# Design review: an antibody Fv against a bacterial globin domain

The target is a globin domain-containing protein from Gammaproteobacteria. The site is almost entirely helical and mixes acidic and polar side chains with hydrophobic patches.

Target sequence: MGITRDSKMIDKALIENSFEQAAETLGDITPLVYEQFFAQFPEAEELFNIKGPQFNADLKNKMVSDALYTFMEYLDTPEEVEIVFKYTIPQHVDLNIPMKYFTGLLSAVAQVVCDTTPDQDKAATSASWSALLAKFDALVVKYSTE

Starting design: VH: QVQLQESGAELVRPGASVKLSCKASGYSIIISNMNWVKQRPGQGLEWIGNIYPYSGYTNYNQKFKDKATLTVDKSSNTAYIQLSSPTSEDSAVYYCTRLSVIRQYWGQGTTLTVSA VL: DIQLTQSPALMSASPGEKVTMTCSASSSVNYMYWYQQKPRSSPKPWIYLTSLLRSGVPARFSGSGSGTSYSLTISSMEAEDAATYYCQQLYSTPFTFGGGTKLELK

Co-folded model of the target and the binder:
């Protein structure tokens, strides 16, 4: 009894504040998210070479924007994110897009934001981001195995 | 306060496998990458490889792919490097590091000595 | 693999002198990272994202560069600046280091 969510709780304020601090400190974090993601998955850049450099740059920006919006949407309306994943994850599977890139991009956003967080706040902030990523990973598993 | 605490100095015989550890505190290793770096006495720094605990993926410097194995234990927030068939060439300080585009943290280093 | 070449390998400077050392990459990267290492100590993160100083790094240090050419500058040498400086790229694995520039007090 008592504390029912303390071990896996997503602290909405910590997530929102950490993103705001990262944006305030770094400005547009999108280029740094790309740097982090492609350092881990250099072969993933090949997936963006479909229609030439300008289109590929737009697609990269759209994917990071979509990840950011999805995190923020989850904080307010997690049921809406589940509905979106229910439809979009199978579409990605049908297109043979590896799920490791899907979750890898989400993880890259979390890494950039948490690494910007001051050390005194980093333990609590990183725990919340880790819990958020775990929720997203569970949705990916749920809808990629249908 | 973020800290990477590495295991103590090791003295091993040639061929005796050795496993070094790095315990992180002050942040969750799950959303991190963990890297290992080798420095021989009076020499420069060599990146050995890394592991991404969230996905489990590893990347190795080609020089070390048959020497080093990187693992993590998420529940103890601890990363490991195992060195197979050590020789005198493996005598060095081994650092665990978090290396991200924004922040770098380094452990204090573990001295490994491979005796003759 | 991206090779990083630091120049010079060894240099000396008197107190008050301006010091500049370079790091050249074999192919383009977006950012460069710098470490200070003193004997029997771990490398200390010093400069990140090419030009941003880590907390506690004196303001006499600066970093600059783009593409394949990067530098670290000390505007006025002080005795405690004697150390070996390494550059590193985090653009693609393997995350290579430069060979180091050993800076000695003259």
């Amino acid at each position: 009894m008592g504390i029912t969510r303390d071990s896996k709780m997503i602290d909405k304020a910590l997530i929102e504040n950490s993103f705001e601090q990262a944006a305030e400190t770094l400005g547009d974090i999108t280029p740094l998210v790309y740097e982090q993601f492609f350092a881990q998955f250099p072969e993933a850049e090949e997936l963006f070479n479909i229609k030439g450099p300008q289109f590929n740059a737009d697609l990269k920006n759209k994917m990071v924007s979509d990840a950011l919006y999805t995190f923020m949407e989850y904080l307010d309306t997690p049921e809406e994110v589940e509905i979106v994943f229910k439809y979009t994850i199978p579409q990605h599977v049908d297109l043979n897009i590896p799920m490791k890139y899907f979750t890898g991009l989400l993880s890259a956003v979390a890494q950039v934001v948490c690494d910007t967080t001051p050390d005194q706040d980093k333990a609590a902030t990183s725990a919340s981001w880790s819990a958020l990523l775990a929720k997203f990973d569970a949705l990916v598993v749920k809808y990629s195995t249908e | 306060q973020v800290q990477l605490q590495e295991s103590g100095a090791e003295l091993v015989r040639p061929g005796a496998s050795v496993k070094l550890s790095c315990k992180a505190s002050g942040y969750s290793i799950i959303i991190s990458n963990m890297n290992w770096v080798k420095q021989r006495p009076g020499q420069g720094l060599e990146w050995i490889g890394n592991i991404y605990p969230y996905s489990g993926y590893t990347n190795y410097n080609q020089k070390f792919k048959d020497k080093a194995t990187l693992t993590v234990d998420k529940s103890s927030n601890t990363a490991y490097i195992q060195l197979s068939s050590p020789t005198s060439e493996d005598s060095a300080v081994y650092y665990c590091t978090r290396l991200s585009v924004i922040r770098q943290y380094w452990g204090q280093g573990t001295t490994l000595t491979v005796s003759a | 693999d991206i090779q990083l070449t630091q120049s010079p390998a060894l240099m000396s400077a008197s107190p008050g002198e301006k010091v500049t050392m370079t790091c050249s990459a074999s192919s383009s990267v977006n950012y460069m990272y710098w470490y200070q290492q003193k004997p029997r100590s771990s490398p200390k993160p010093w400069i990140y994202l090419t030009s941003l100083l880590r907390s506690g790094v004196p303001a006499r240090f600066s970093g600059s560069g783009s593409g394949t050419s990067y530098s670290l500058t000390i505007s006025s040498m002080e005795a405690e600046d004697a150390a070996t400086y390494y550059c590193q790229q985090l653009y693609s694995t393997p995350f290579t280091f430069g060979g180091g520039t050993k800076l000695e007090l003259k």

The structures and outcomes described here are all predictions from a model, and none has been checked by experiment. Binder residues carry H: for the heavy chain or L: for the light chain, while target residues have no prefix. Numbering is sequential along each chain.

## Trial 1: L:Tyr91Lys

L:Tyr91Lys is predicted to be helpful, and this variant becomes the working design. The CDR-L3 tyrosine rests against Glu35, whereas the lysine only grazes Glu35, Phe38 and Ala39. Elsewhere, H:Tyr54 moves its hydrogen bond from the Leu133 backbone to Asp137. No salt bridge appears, but a positive charge near acidic Glu35 may account for the gain.

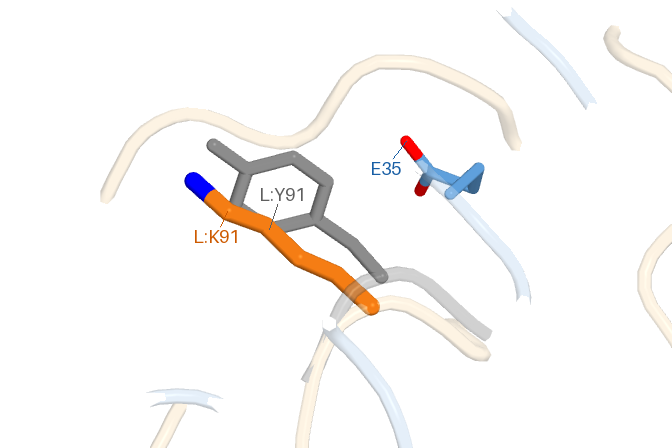
L:Tyr91Lys beside Glu35, with the old side chain in gray, the new one in orange and the target residue in blue. Only one of the repeated predictions is pictured each time, with dashes for its possible hydrogen bonds; only those that persist from model to model count as bonds in the text.

## Trial 2: H:Ser55Glu

With H:Ser55Glu the design is expected to be a stronger binder, and the change is kept. The CDR-H2 serine hydrogen-bonds to Gln40; the glutamate lies against Gln40 and hydrogen-bonds to Ser107. Its extra length probably lets it span these polar residues. Nearby, H:Tyr57 gains contact with Lys100, and the H:Tyr54 hydrogen bond returns to the Leu133 backbone.

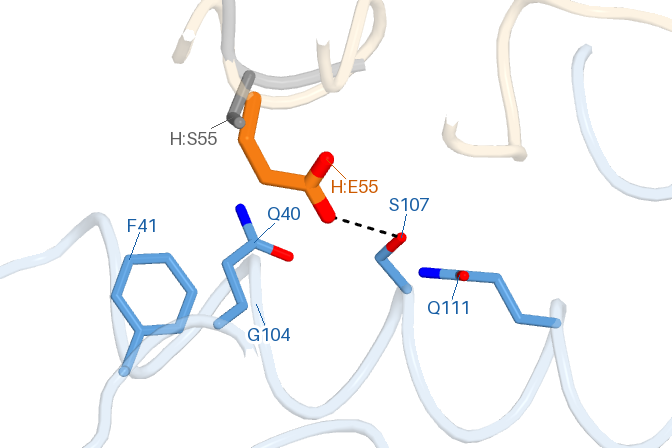
H:Ser55Glu with Gln40, Phe41, Ser107 and Gln111.

## Trial 3: H:Ile30Met, H:Val101Phe, H:Arg103Tyr and L:Asn30His

Together these changes are predicted to be very damaging, so the working design stands. In CDR-H3, H:Phe101 lacks the valine's contact with Leu32 and its backbone hydrogen bond to Gln36. H:Tyr103 stays against Asp115 but gives up the arginine's salt bridge to Asp119. H:Met30 and L:His30 preserve the earlier contacts. The bulky phenylalanine may displace the loop, though no change is isolated here.

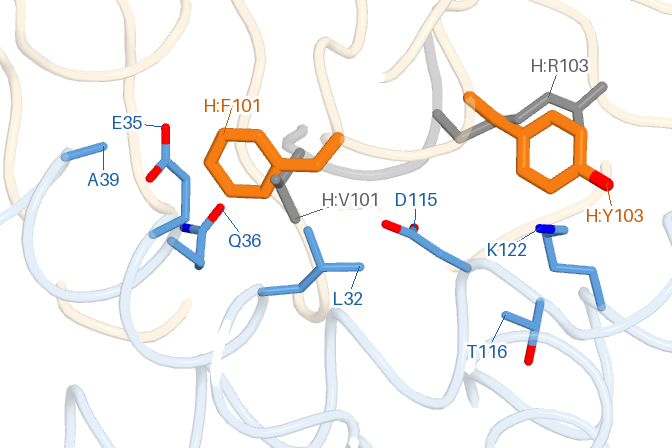
H:Val101Phe and H:Arg103Tyr with Leu32, Glu35, Gln36 and Asp115.

## Trial 4: H:Ile30Val, H:Tyr57Arg, H:Ser100Glu and H:Ile102Leu

By the model, this variant is far less likely to bind, and it is dropped. It cannot be placed reliably on the target, so only the old contacts offer clues. H:Ser100 hydrogen-bonds to Asp115, and H:Tyr57 lies against Phe41 and Lys100. Their replacements would each put like charges together, a plausible but unconfirmed cause.

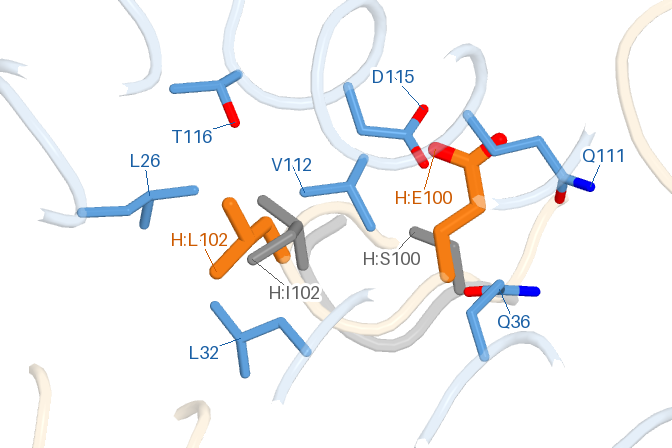
H:Ile102Leu and H:Ser100Glu, overlaid on the working design's pose, with Leu26, Gln111 and Asp115.

## Trial 5: H:Tyr54Phe, H:Glu55Asn, H:Ser100Thr and L:Lys91Tyr

This combination is predicted to be very harmful and is not kept. H:Asn55 loses the hydrogen bond to Ser107 and only brushes Gln40 and Phe41, while L:Tyr91 settles back against Glu35. H:Phe54 still touches Leu133 but cannot hydrogen-bond to it, and H:Thr100 retains the bond to Asp115. Undoing both earlier gains probably contributes to the loss.

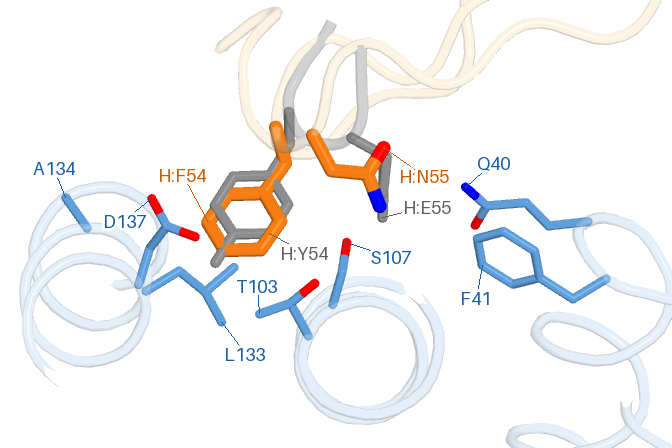
H:Tyr54Phe and H:Glu55Asn with Gln40, Ser107, Leu133 and Asp137.

## Trial 6: H:Glu55Gln, H:Val101Tyr, H:Arg103His and L:Lys91Ile

A much weaker binder is expected from these changes, and none is carried forward. The modelled complex is too uncertain to supply new contacts. The set removes the charges introduced at H:55 and L:91 and puts a large ring where H:Val101 fits against Leu32 and Glu35, but these possible causes cannot be separated.

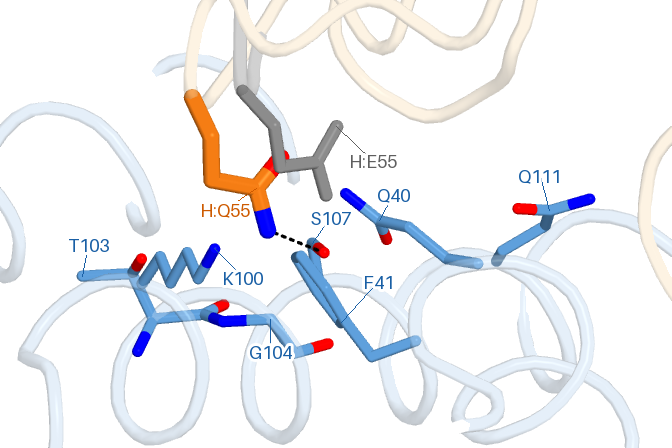
H:Glu55Gln with Gln40, Phe41, Lys100 and Ser107.

## Trial 7: H:Arg103Ile

H:Arg103Ile is predicted to be tolerated, without clear benefit, so the working design keeps arginine. Isoleucine maintains the contact with Asp115 and loses the salt bridge to Asp119. It also removes a positive charge close to Lys122, which now hydrogen-bonds to H:Tyr105. These effects may roughly cancel.

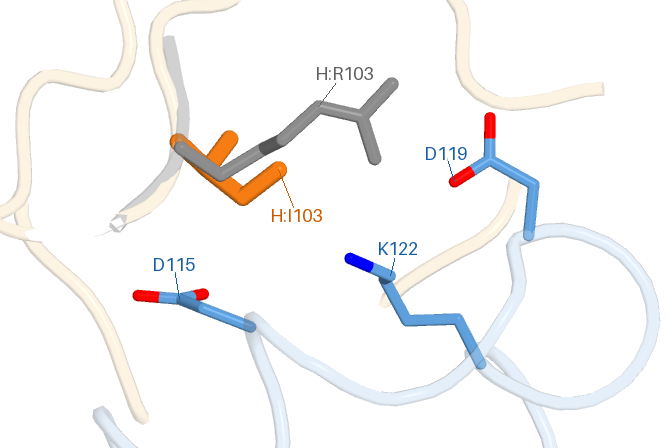
H:Arg103Ile with Asp115, Asp119 and Lys122.

## Trial 8: H:Tyr54Phe, H:Tyr57Met, H:Ile102Tyr and H:Arg103Ile

The set is predicted to be advantageous, and all four changes enter the working design. H:Tyr102 keeps the isoleucine's contacts with Leu26 and Asp115 and extends to Thr25 and Thr116. H:Ile103 behaves as it does alone.

In CDR-H2, H:Phe54 loses the hydrogen bond to the Leu133 backbone but sits against Ser107, Leu133 and Asp137. Flexible H:Met57 keeps Phe41 and exchanges Lys100 for Gln40. The wider surface covered by H:Tyr102 is a reasonable explanation, although the gain belongs to the group.

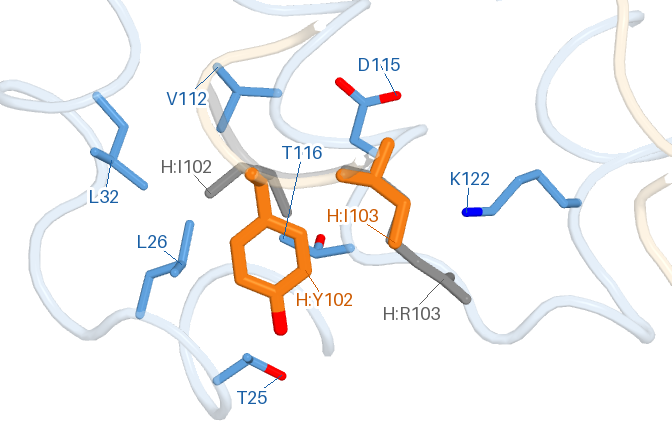
H:Ile102Tyr and H:Arg103Ile with Thr25, Leu26, Asp115 and Thr116.

## Trial 9: H:Ile31Leu, H:Glu55Asn, H:Val101Tyr and L:Lys91Tyr

The model makes this variant much less likely to bind, and it is set aside. Its position on the target is unresolved. In the working design, H:Ile31 of CDR-H1 nestles among Cys114, Ser126, Trp129, Ser130 and Leu133, and H:Glu55 hydrogen-bonds to Gln40 and Ser107. Leucine's different branching or asparagine's shorter reach could disturb the fit, as could the new tyrosines.

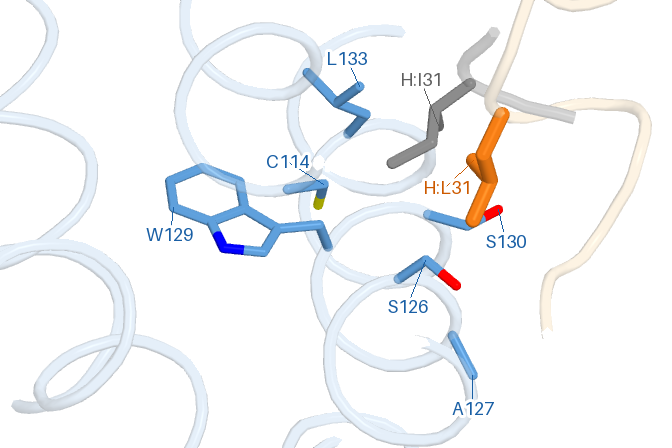
H:Ile31Leu, overlaid on the working design's pose, with Cys114, Ser126, Trp129 and Leu133.

## Trial 10: H:Ser32Thr

H:Ser32Thr is predicted to be harmless but offers no clear gain, and it is not adopted. Either residue at this CDR-H1 position only skims Gln111, so the added methyl group appears to find little to engage. H:Ile31 loses contact with Ser126 and H:Tyr102 with Thr25, at no evident cost.

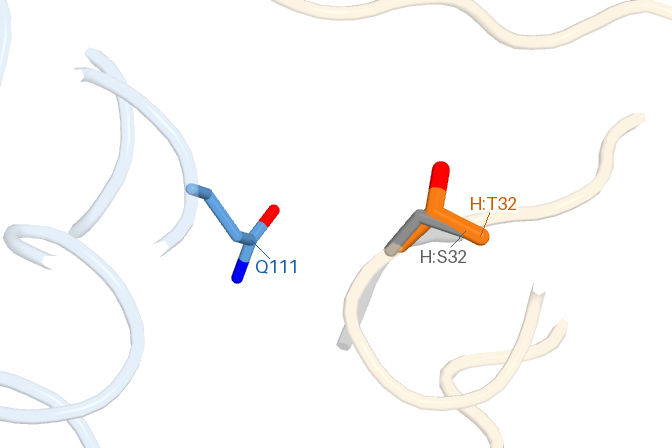
H:Ser32Thr beside Gln111.

## Trial 11: H:Arg98Lys

With H:Arg98Lys the design is expected to bind about as well as before, and arginine stays. Both side chains form a salt bridge from CDR-H3 to Asp115, which suggests that either positive group can serve this acidic residue.

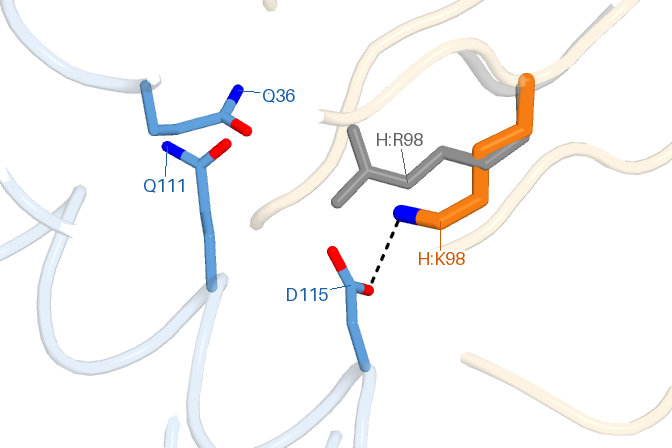
H:Arg98Lys with Gln36, Gln111 and Asp115.

## Trial 12: H:Phe54Lys, H:Glu55Ser, L:Leu90Asn and L:Thr93Tyr

These changes are predicted to be highly damaging and are discarded. No dependable placement emerges for the variant. The original light-chain residues make only slight contact, around Ala39, whereas H:Phe54 covers Leu133 and H:Glu55 bonds to Gln40 and Ser107. Losing the ring and the long acidic side chain is therefore a likely cause, though the light-chain changes may contribute.

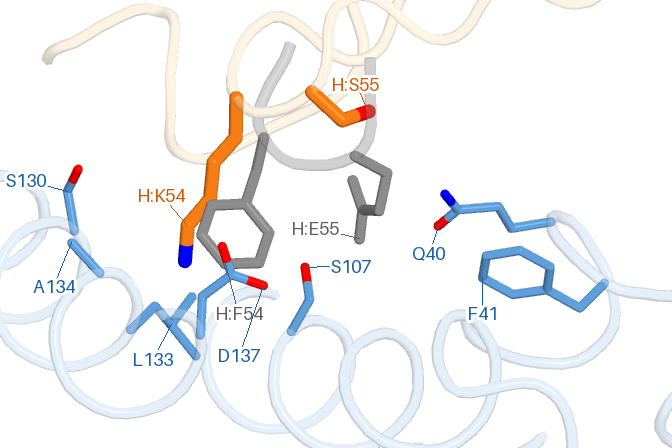
H:Phe54Lys and H:Glu55Ser, overlaid on the working design's pose, with Gln40, Ser107, Leu133 and Asp137.

## Trial 13: L:Thr93Val

By the model, L:Thr93Val leaves the design about as likely to bind, and threonine remains. The two side chains are similar in shape and both just reach Ala39, so the hydroxyl seems to matter little at this edge of the interface.

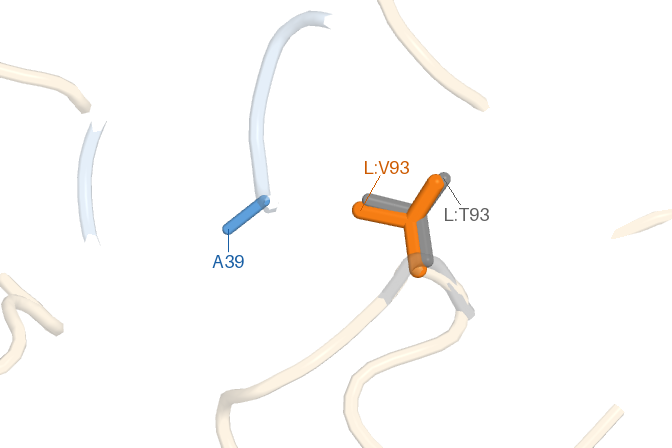
L:Thr93Val beside Ala39.

## Trial 14: H:Tyr27Gly, H:Tyr52Ile, H:Glu55Asp and H:Tyr102Phe

This variant is expected to be a far weaker binder, leaving the working design unchanged. H:Gly27 has no ring to lay against Lys122. H:Asp55 keeps the negative charge but loses the hydrogen bonds to Gln40 and Ser107, presumably because it is shorter. The salt bridge from H:Arg98 to Asp115 also disappears. H:Ile52 and H:Phe102 retain their predecessors' contacts, so suspicion falls more on the other changes.

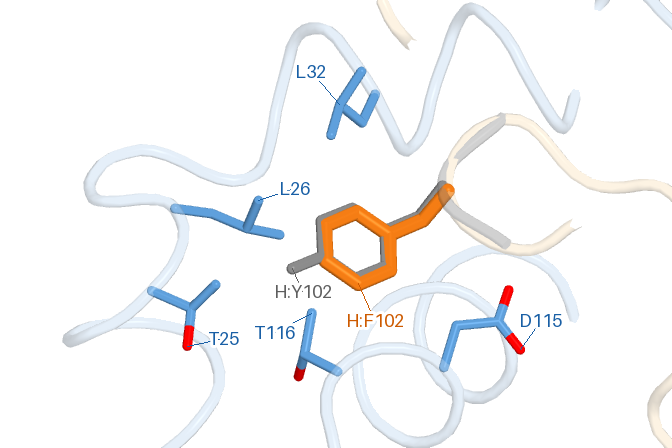
H:Tyr102Phe with Thr25, Leu26, Asp115 and Thr116.

## The resulting design

The best design is the one from trial 8, which is expected to be a much stronger binder than the start and has a confidently modelled interface. It carries L:Tyr91Lys, H:Tyr54Phe, H:Ser55Glu, H:Tyr57Met, H:Ile102Tyr and H:Arg103Ile.

Final design: VH: QVQLQESGAELVRPGASVKLSCKASGYSIIISNMNWVKQRPGQGLEWIGNIYPFEGMTNYNQKFKDKATLTVDKSSNTAYIQLSSPTSEDSAVYYCTRLSVYIQYWGQGTTLTVSA VL: DIQLTQSPALMSASPGEKVTMTCSASSSVNYMYWYQQKPRSSPKPWIYLTSLLRSGVPARFSGSGSGTSYSLTISSMEAEDAATYYCQQLKSTPFTFGGGTKLELK

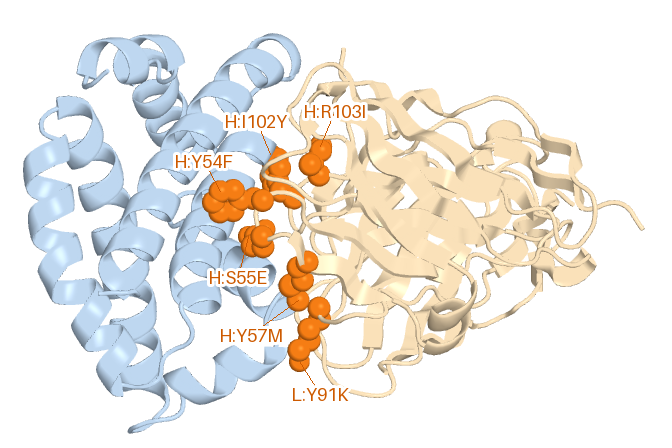
The whole final complex, with the target in pale blue, the binder in pale orange and the side chains that differ from the start as orange spheres.

## What this target wants from a binder

The predictions favor an interface carried mainly by the heavy chain. The clearest preferences, each supported by a single change, are glutamate at H:55, long enough to reach Gln40 and Ser107, and lysine at L:91 near Glu35. Around Asp115, the favored designs have a positive residue at H:98, either arginine or lysine, and a small hydrogen-bond donor at H:100.

They also place isoleucine at H:31 against the Trp129 patch, an aromatic ring at H:54 over Leu133, and a compact valine at H:101, whose backbone bonds to Gln36. Tyrosine at H:102 and methionine at H:57 are favored as part of a group. H:103 does not need its salt bridge, and H:32 and L:93 accept conservative changes.

The predictions argue against shortening or neutralizing H:Glu55, putting an aromatic ring at H:101, stripping the ring from H:27 or H:54, and setting an acid beside Asp115. Each of these warnings comes from combined changes, so the individual costs remain uncertain.